Design review of a minibinder against Turpa_3767

The target was Turpa_3767, a bacterial nucleoid-associated protein.

Target sequence: MGLGDIKDMMSQMRAAQQQMKQVQKKLGDMRVSAETGGGTVKVTVDGEANLIDLEIDPALLDADEIKVLPKLIKKAIQSAQKDARKQVMSDMKGMLGNMM

Starting binder, 93 residues: MDEEEELVRNFRRALKIQLLIVIFAKISPNPATKRALRFLAGIFIRQMKEVIERLEEIEEDDDDDDDDDDDDIEELKALLREQMRQFQQVVND

Computed backbone of the complex, before any changes:
Amino acid sequence: MGLGDIKDMMSQMRAAQQQMKQVQKKLGDMRVSAETGGGTVKVTVDGEANLIDLEIDPALLDADEIKVLPKLIKKAIQSAQKDARKQVMSDMKGMLGNMM
Amino acid sequence: MDEEEELVRNFRRALKIQLLIVIFAKISPNPATKRALRFLAGIFIRQMKEVIERLEEIEEDDDDDDDDDDDDIEELKALLREQMRQFQQVVND
Repeated sequence: MGLGDIKDMMSQMRAAQQQMKQVQKKLGDMRVSAETGGGTVKVTVDGEANLIDLEIDPALLDADEIKVLPKLIKKAIQSAQKDARKQVMSDMKGMLGNMM
Repeated sequence: MDEEEELVRNFRRALKIQLLIVIFAKISPNPATKRALRFLAGIFIRQMKEVIERLEEIEEDDDDDDDDDDDDIEELKALLREQMRQFQQVVND
């Protein structure tokens, strides 16, 4: 292992560390939303699928509509998380191609 | 195959897969996938340890203090150790 190999390894490590920092920032900054109930329930997650925001139309808080609210929330969360994973996978494919 | 060429090639492979390991460990809901990724993180840690051991052998054989080489070796070892520390969290998680 010569000096040129060592310098190449250091350059690759630094580039990989910068890449990982950029990816972590992108995941935390990503916002993916999904709606259910005709737009009355809206969920937003980040790139790690963490729940960032939940909006519920107050019209759903009457006695008849409140019975379906848990299902609407669950579906919105699942849809937003699925879409977030899909977007992360798409972004990663671009990065892997550039790393070649 | 030259053992040093294989070590450098395995190092490059490990760098390419490390991003996958970190991201998929964070976003995968599947416990079996998480276990597989922890196993891969362990392989990555072993590869980095092998590079460190080889660098320490180079320092021992190069008994002089010509010393740009030694500074670069120490810097690379520090970078490797930092990256291994991050992956140790994935293994322990």

The site was mostly helical and rich in methionine. One stretch of the target ran from M1 through I6, M9, M10, M13 and M20 to V23 and L27, and another lay near the C terminus, around M89, M92 and L96. The target's R14, E48 and R85 offered charges. All structures and binding outcomes here were computed rather than measured, and they may be mistaken. Each mutant was made from the best design so far, called the parent.

The first mutant combined L80F and F87H in the binder's third helix, where L80 touched target M13 and F87 had no regular partner. Versus the parent, it was predicted to bind worse. No reliable bound arrangement emerged. A ring at 80 may have crowded M13, or histidine at 87 may have loosened the binder's own packing.

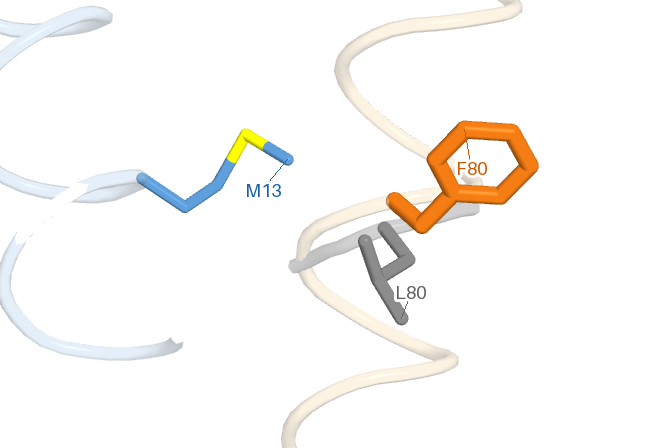
The L80F edit near target M13, with the old side chain in gray, the new one in orange and the target in blue. Only one of the repeated predictions is pictured each time, with dashes for its possible hydrogen bonds; the text follows the consensus of the predictions, so the two can differ.

L19I, L20V and I23V came together in the first helix. Binder L19 lay against target M20 and V23, L20 against target M92 and L96, and I23 against target V23, L27 and M92. This variant bound about equally well in the prediction. I19 met target Q19 and M20, V20 kept its partners, and the valine at 23 reached only M92. The patch seemed to tolerate modest reshaping that kept it nonpolar.

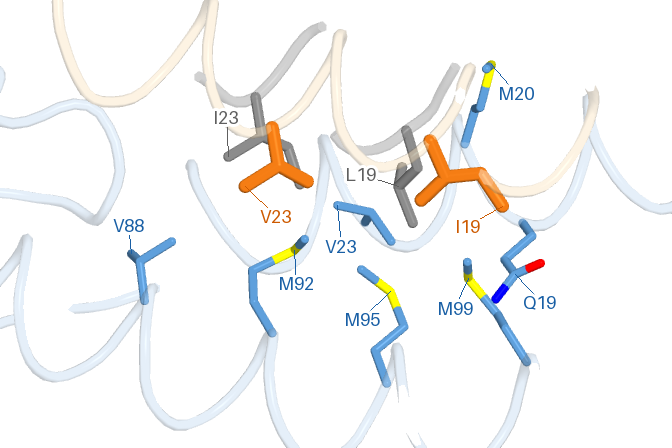
L19I and I23V among target Q19, M20, V23 and M92.

I23E put an acid in place of the isoleucine that touched target V23, L27 and M92. The computed comparison with the parent came out worse, and the binder had no dependable placement. Burying a carboxylate among those greasy side chains was probably costly, whereas valine had preserved the position's character.

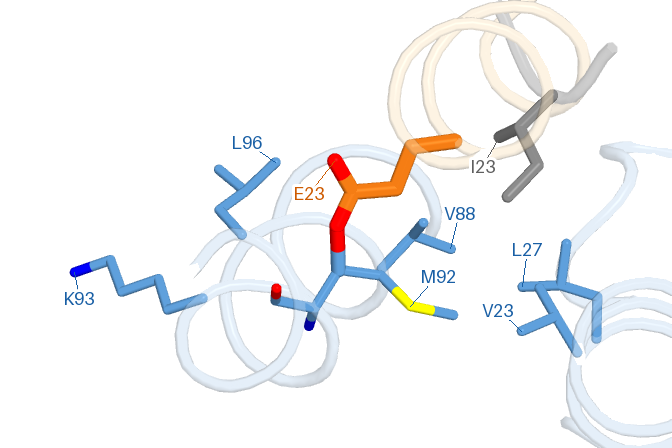
I23E near target V23, L27 and M92.

The next mutant paired R12I and L19H in the first helix, where R12 rested on target Q12 and L19 on target M20 and V23. Relative to the parent, it was expected to bind worse. The complex was too uncertain to read contacts from. A polar ring may have suited the patch at 19 poorly, but R12I could also have been responsible.

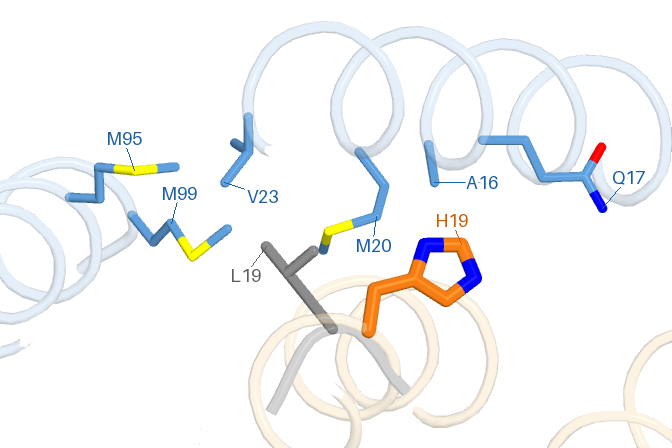
L19H near target M20 and V23.

K26R changed the lysine near the end of the first helix that formed a salt bridge with target E48. The variant's modelled binding was about the same. Arginine kept the bridge and added contact with target Q24, so either positive side chain appeared to serve.

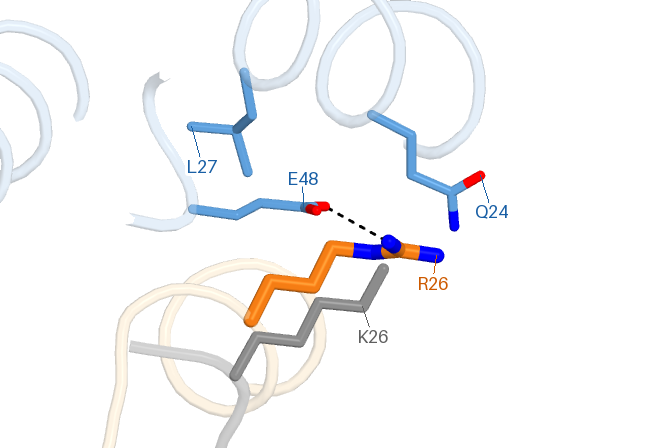
K26R with target Q24, L27 and E48.

E82D shortened a third-helix glutamate that only grazed target Q17. Against the parent, the prediction was a tie. D82 had no lasting target contact, which probably mattered little at so peripheral a position. Contacts elsewhere shifted in both directions.

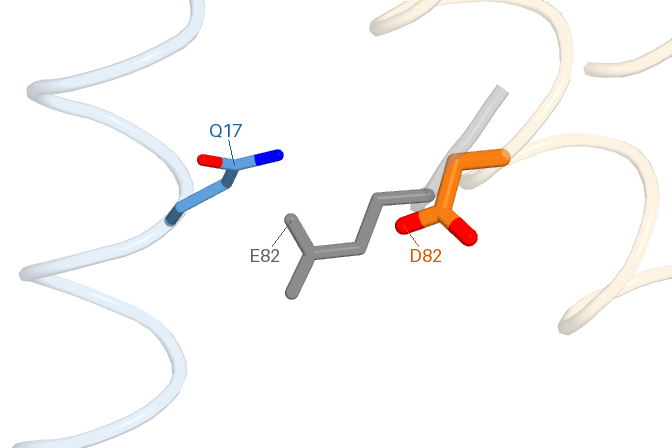
E82D near target Q17.

E4D shortened the glutamate at the start of the first helix, which touched target M1 and hydrogen-bonded to its backbone. Versus the parent, E4D was predicted to bind better, and it became the new parent. Aspartate kept both interactions. Binder L7 also reached M1, while L19 gained target M99, K26 gained target Q24 and P29 left target R85. The shorter side chain may have drawn the target's N terminus closer, although the L7 contact had also appeared with E82D without benefit.

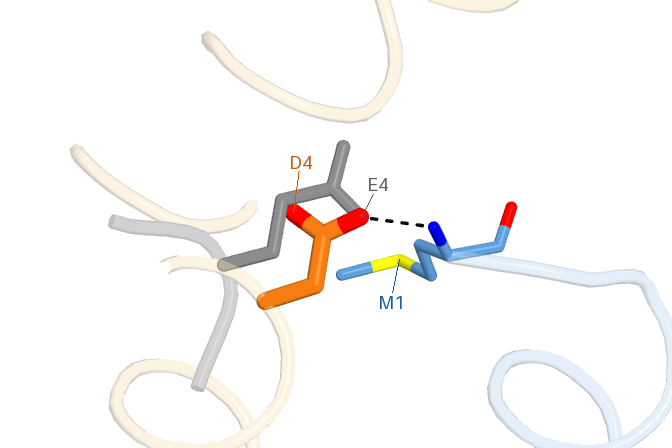
E4D with target M1.

L20P and L79M followed. In this parent, L20 in the first helix touched target L96, and L79 in the third touched target M10 and R14. The variant was computed to bind about equally. P20 still met L96, and M79 kept M10 while exchanging R14 for M13. Proline usually strains a helix because it lacks a backbone NH, but this pair showed no net penalty.

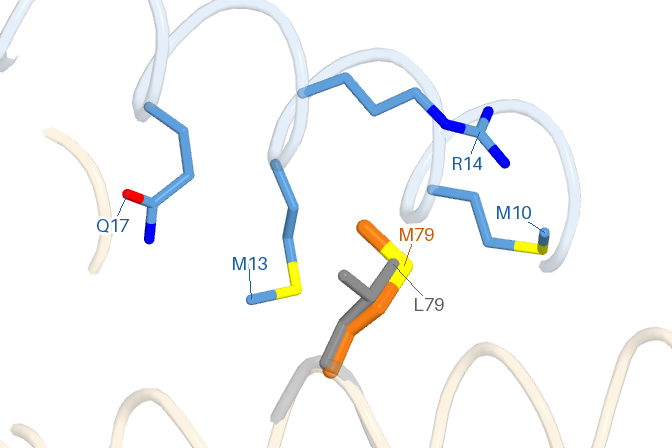
L79M among target M10, M13, R14 and Q17.

L20P was then combined with V51L and L76F, one edit in each helix. L20 touched target L96, V51 touched target M9, and L76 sat against target I6, M9 and M10. The modelled comparison favored this mutant, and all three edits were carried forward. P20 met M92 as well as L96, L51 moved to target M1, and F76 kept the leucine's partners. A broad ring may have filled the space among those flexible methionines more completely, but no edit was tested alone.

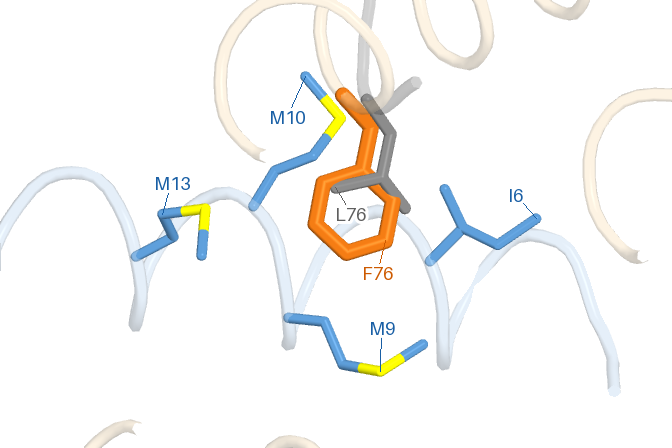
L76F among target I6, M9, M10 and M13.

The next mutant carried D4N, F11L and E82A. Binder D4 held target M1, F11 in the first helix lay on target M9 and M13, and E82 skimmed target Q17. Compared with the parent, it was expected to bind equally well. N4 let go of M1, as did binder L7 and L51, while L11 kept both methionines and F76 gained target M13. The hold on M1 thus seemed dispensable here, perhaps because packing elsewhere compensated.

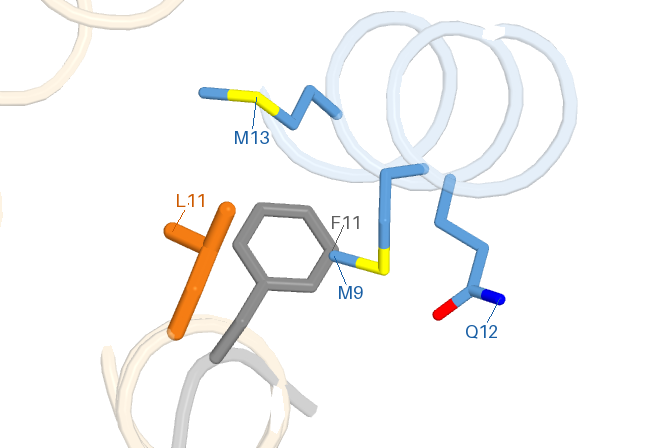
F11L with target M9, Q12 and M13.

L19I and F24M both lay in the first helix. L19 now touched target M20, V23, M92 and M95, and F24 touched only target M89. This variant bound better in the prediction and became the parent. I19 exchanged M92 for target Q19, while M24 spanned target M89, M92 and L96. Binder I17 gained L96, and I27 and S28 gained M89, though the K26 salt bridge and P29's contact with target R85 dropped out. Flexible methionine plausibly fitted the C-terminal helix better than a rigid ring, but its share could not be separated from that of L19I.

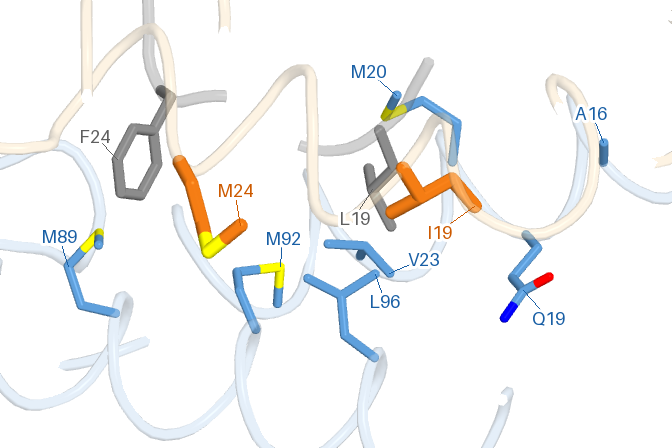
L19I and F24M with target Q19, M20, V23, M89, M92 and L96.

L15Y and L55I changed a first-helix leucine lying on target Q12, M13 and A16 and a second-helix leucine lying on target I6. Computed binding fell far below the parent's. Y15 kept its partners and even hydrogen-bonded to the backbone of Q12, while I55 lost I6 and only brushed target M1. Binder L7 lost M1 and K16 lost target M99. Tyrosine's bulk or isoleucine's branching may have disturbed the fit, though the contacts did not explain so large a drop.

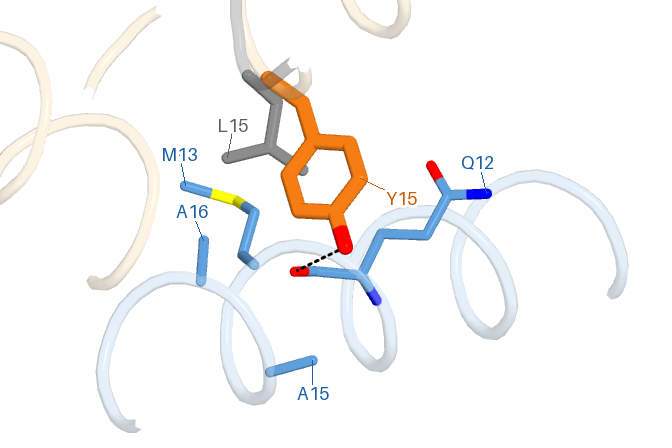
L15Y with target Q12, M13, A15 and A16.

P29E changed the loop after the first helix, where proline had no consistent target contact in this parent. Versus the parent, P29E was predicted to bind better, and it was kept. Glutamate lay against target R85 and formed a salt bridge with it. This single edit most likely helped by placing an opposite charge within reach of an arginine that proline had touched only intermittently.

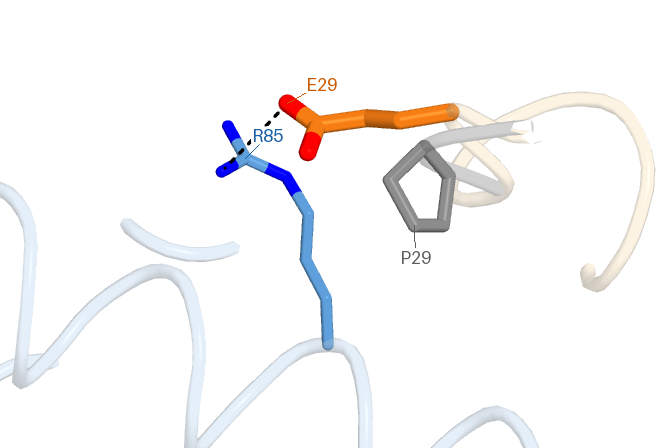
P29E with target R85.

K16A, D70I and L79M came next. K16 in the first helix touched target M99 and hydrogen-bonded to its backbone. In the third helix, D70 had no regular partner and L79 touched target M13. The variant's modelled binding was about equal. A16 scarcely reached M99, I70 stayed out of contact, and M79 added target M10. Either the K16 bond was worth little or the other edits offset its loss.

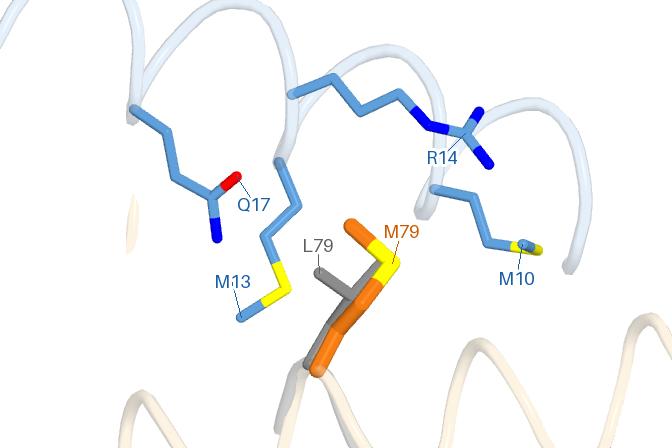
L79M with target M10, M13, R14 and Q17.

I17F enlarged a first-helix residue that touched target L96. Set against the parent, it came out worse in the prediction. F17 reached both L96 and target M99, while binder K16 lost its hydrogen bond to M99. The ring may have displaced the target's tail. The lost bond alone was a doubtful explanation, since the mutant containing K16A had held level.

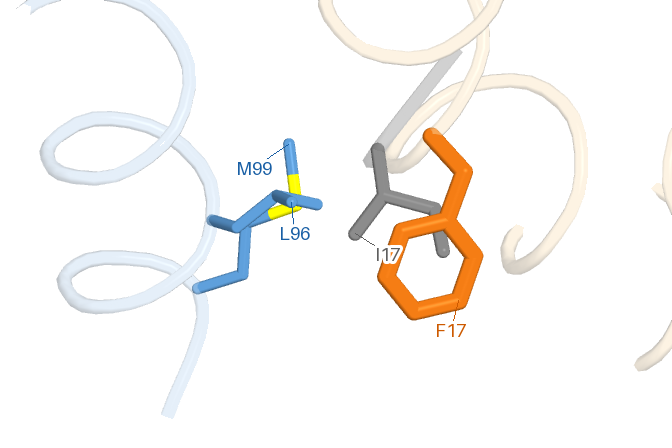
I17F with target L96 and M99.

P20L, I21Y and M24Y all lay in the first helix. P20 nestled among target M92, M95, L96 and M99, I21 grazed L96, and M24 touched target M89, M92 and L96. Relative to the parent, this mutant was expected to bind far worse. L20 kept only a faint contact with L96, Y21 had no steady partner, and Y24 lost M92. Binder I17, I19 and I23 also lost target L96, V23 and L27, respectively, despite some gains elsewhere. Leucine at 20 had served in earlier parents, so the combined bulk, which may have pushed the C-terminal helix away, was a likelier cause than that edit alone.

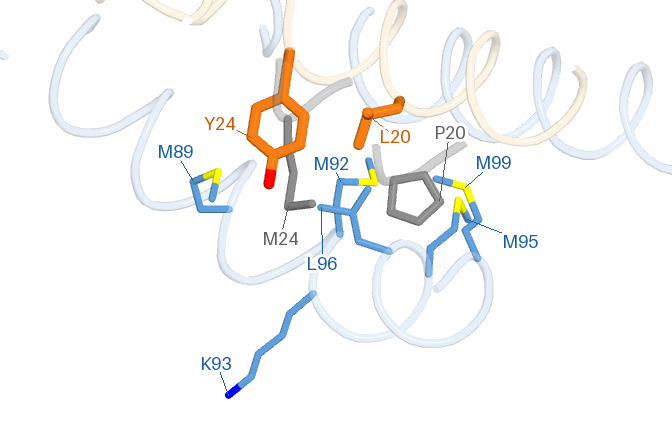
M24Y and P20L with target M89, M92, M95, L96 and M99.

L80I altered the third-helix leucine touching target M13. The variant was computed to bind about equally. I80 kept that contact, and binder I17 gained target M99. An aliphatic side chain of the same size seemed sufficient.

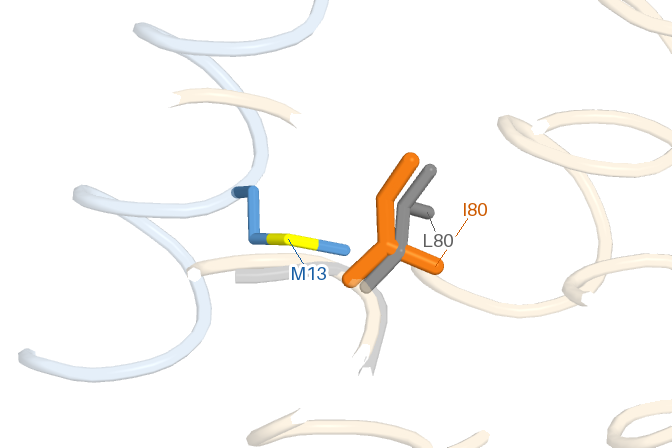
L80I with target M13.

V8I lengthened a first-helix valine resting on target M9. The modelled comparison with the parent was even. I8 kept M9 and added target M1 and D5, but the extra reach brought no evident benefit.

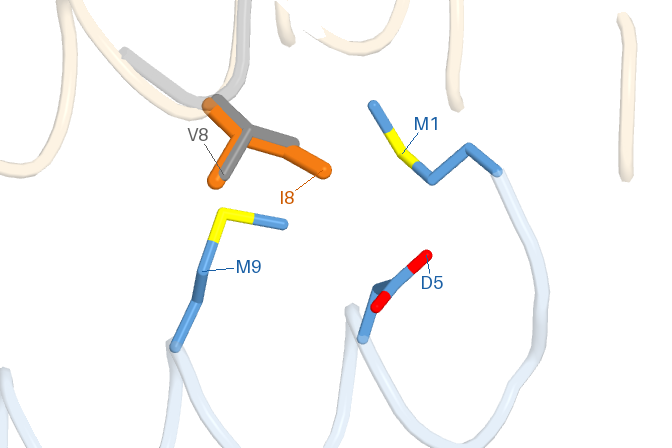
V8I with target M1, D5 and M9.

The best design overall was the parent established by P29E, carrying E4D, L19I, L20P, F24M, P29E, V51L and L76F. It was predicted to bind far better than the start, with a confidently modelled interface that included the bridge from binder K26 to target E48.

Final binder: MDEDEELVRNFRRALKIQIPIVIMAKISENPATKRALRFLAGIFIRQMKELIERLEEIEEDDDDDDDDDDDDIEEFKALLREQMRQFQQVVND

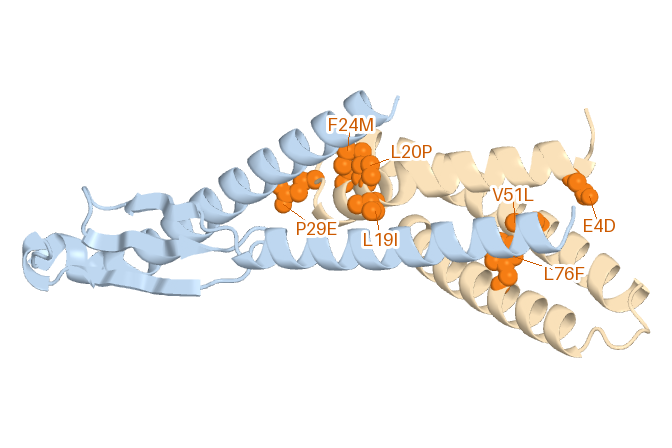
The final complex, with the target in pale blue, the binder in pale orange and side chains that differ from the start as orange spheres.

The predictions favored a closely fitted nonpolar face against this target's methionines. Binder I19 and I23 covered the patch around target M20 and V23, while compact P20 and flexible M24 met the C-terminal helix around target M92 and L96. Binder F11, L15, F76, L79 and L80 covered the stretch from target I6 to A16, with similar hydrophobic residues tolerated at 11, 79 and 80. At the rim, the predictions favored an acid at 29 facing target R85 and aspartate over glutamate at 4, and they accepted lysine or arginine at 26 facing target E48. Binder D72 and E75 also paired with target K7 and R14, though neither was varied.

The clearest things to avoid were an acid at binder position 23 and phenylalanine at 17. Histidine at 19, phenylalanine at 80 and tyrosine at 15, 21 or 24 were suspect, but appeared only alongside other edits. Rings had a place at 11 and 76, yet extra bulk or extra contacts did not reliably improve predicted binding.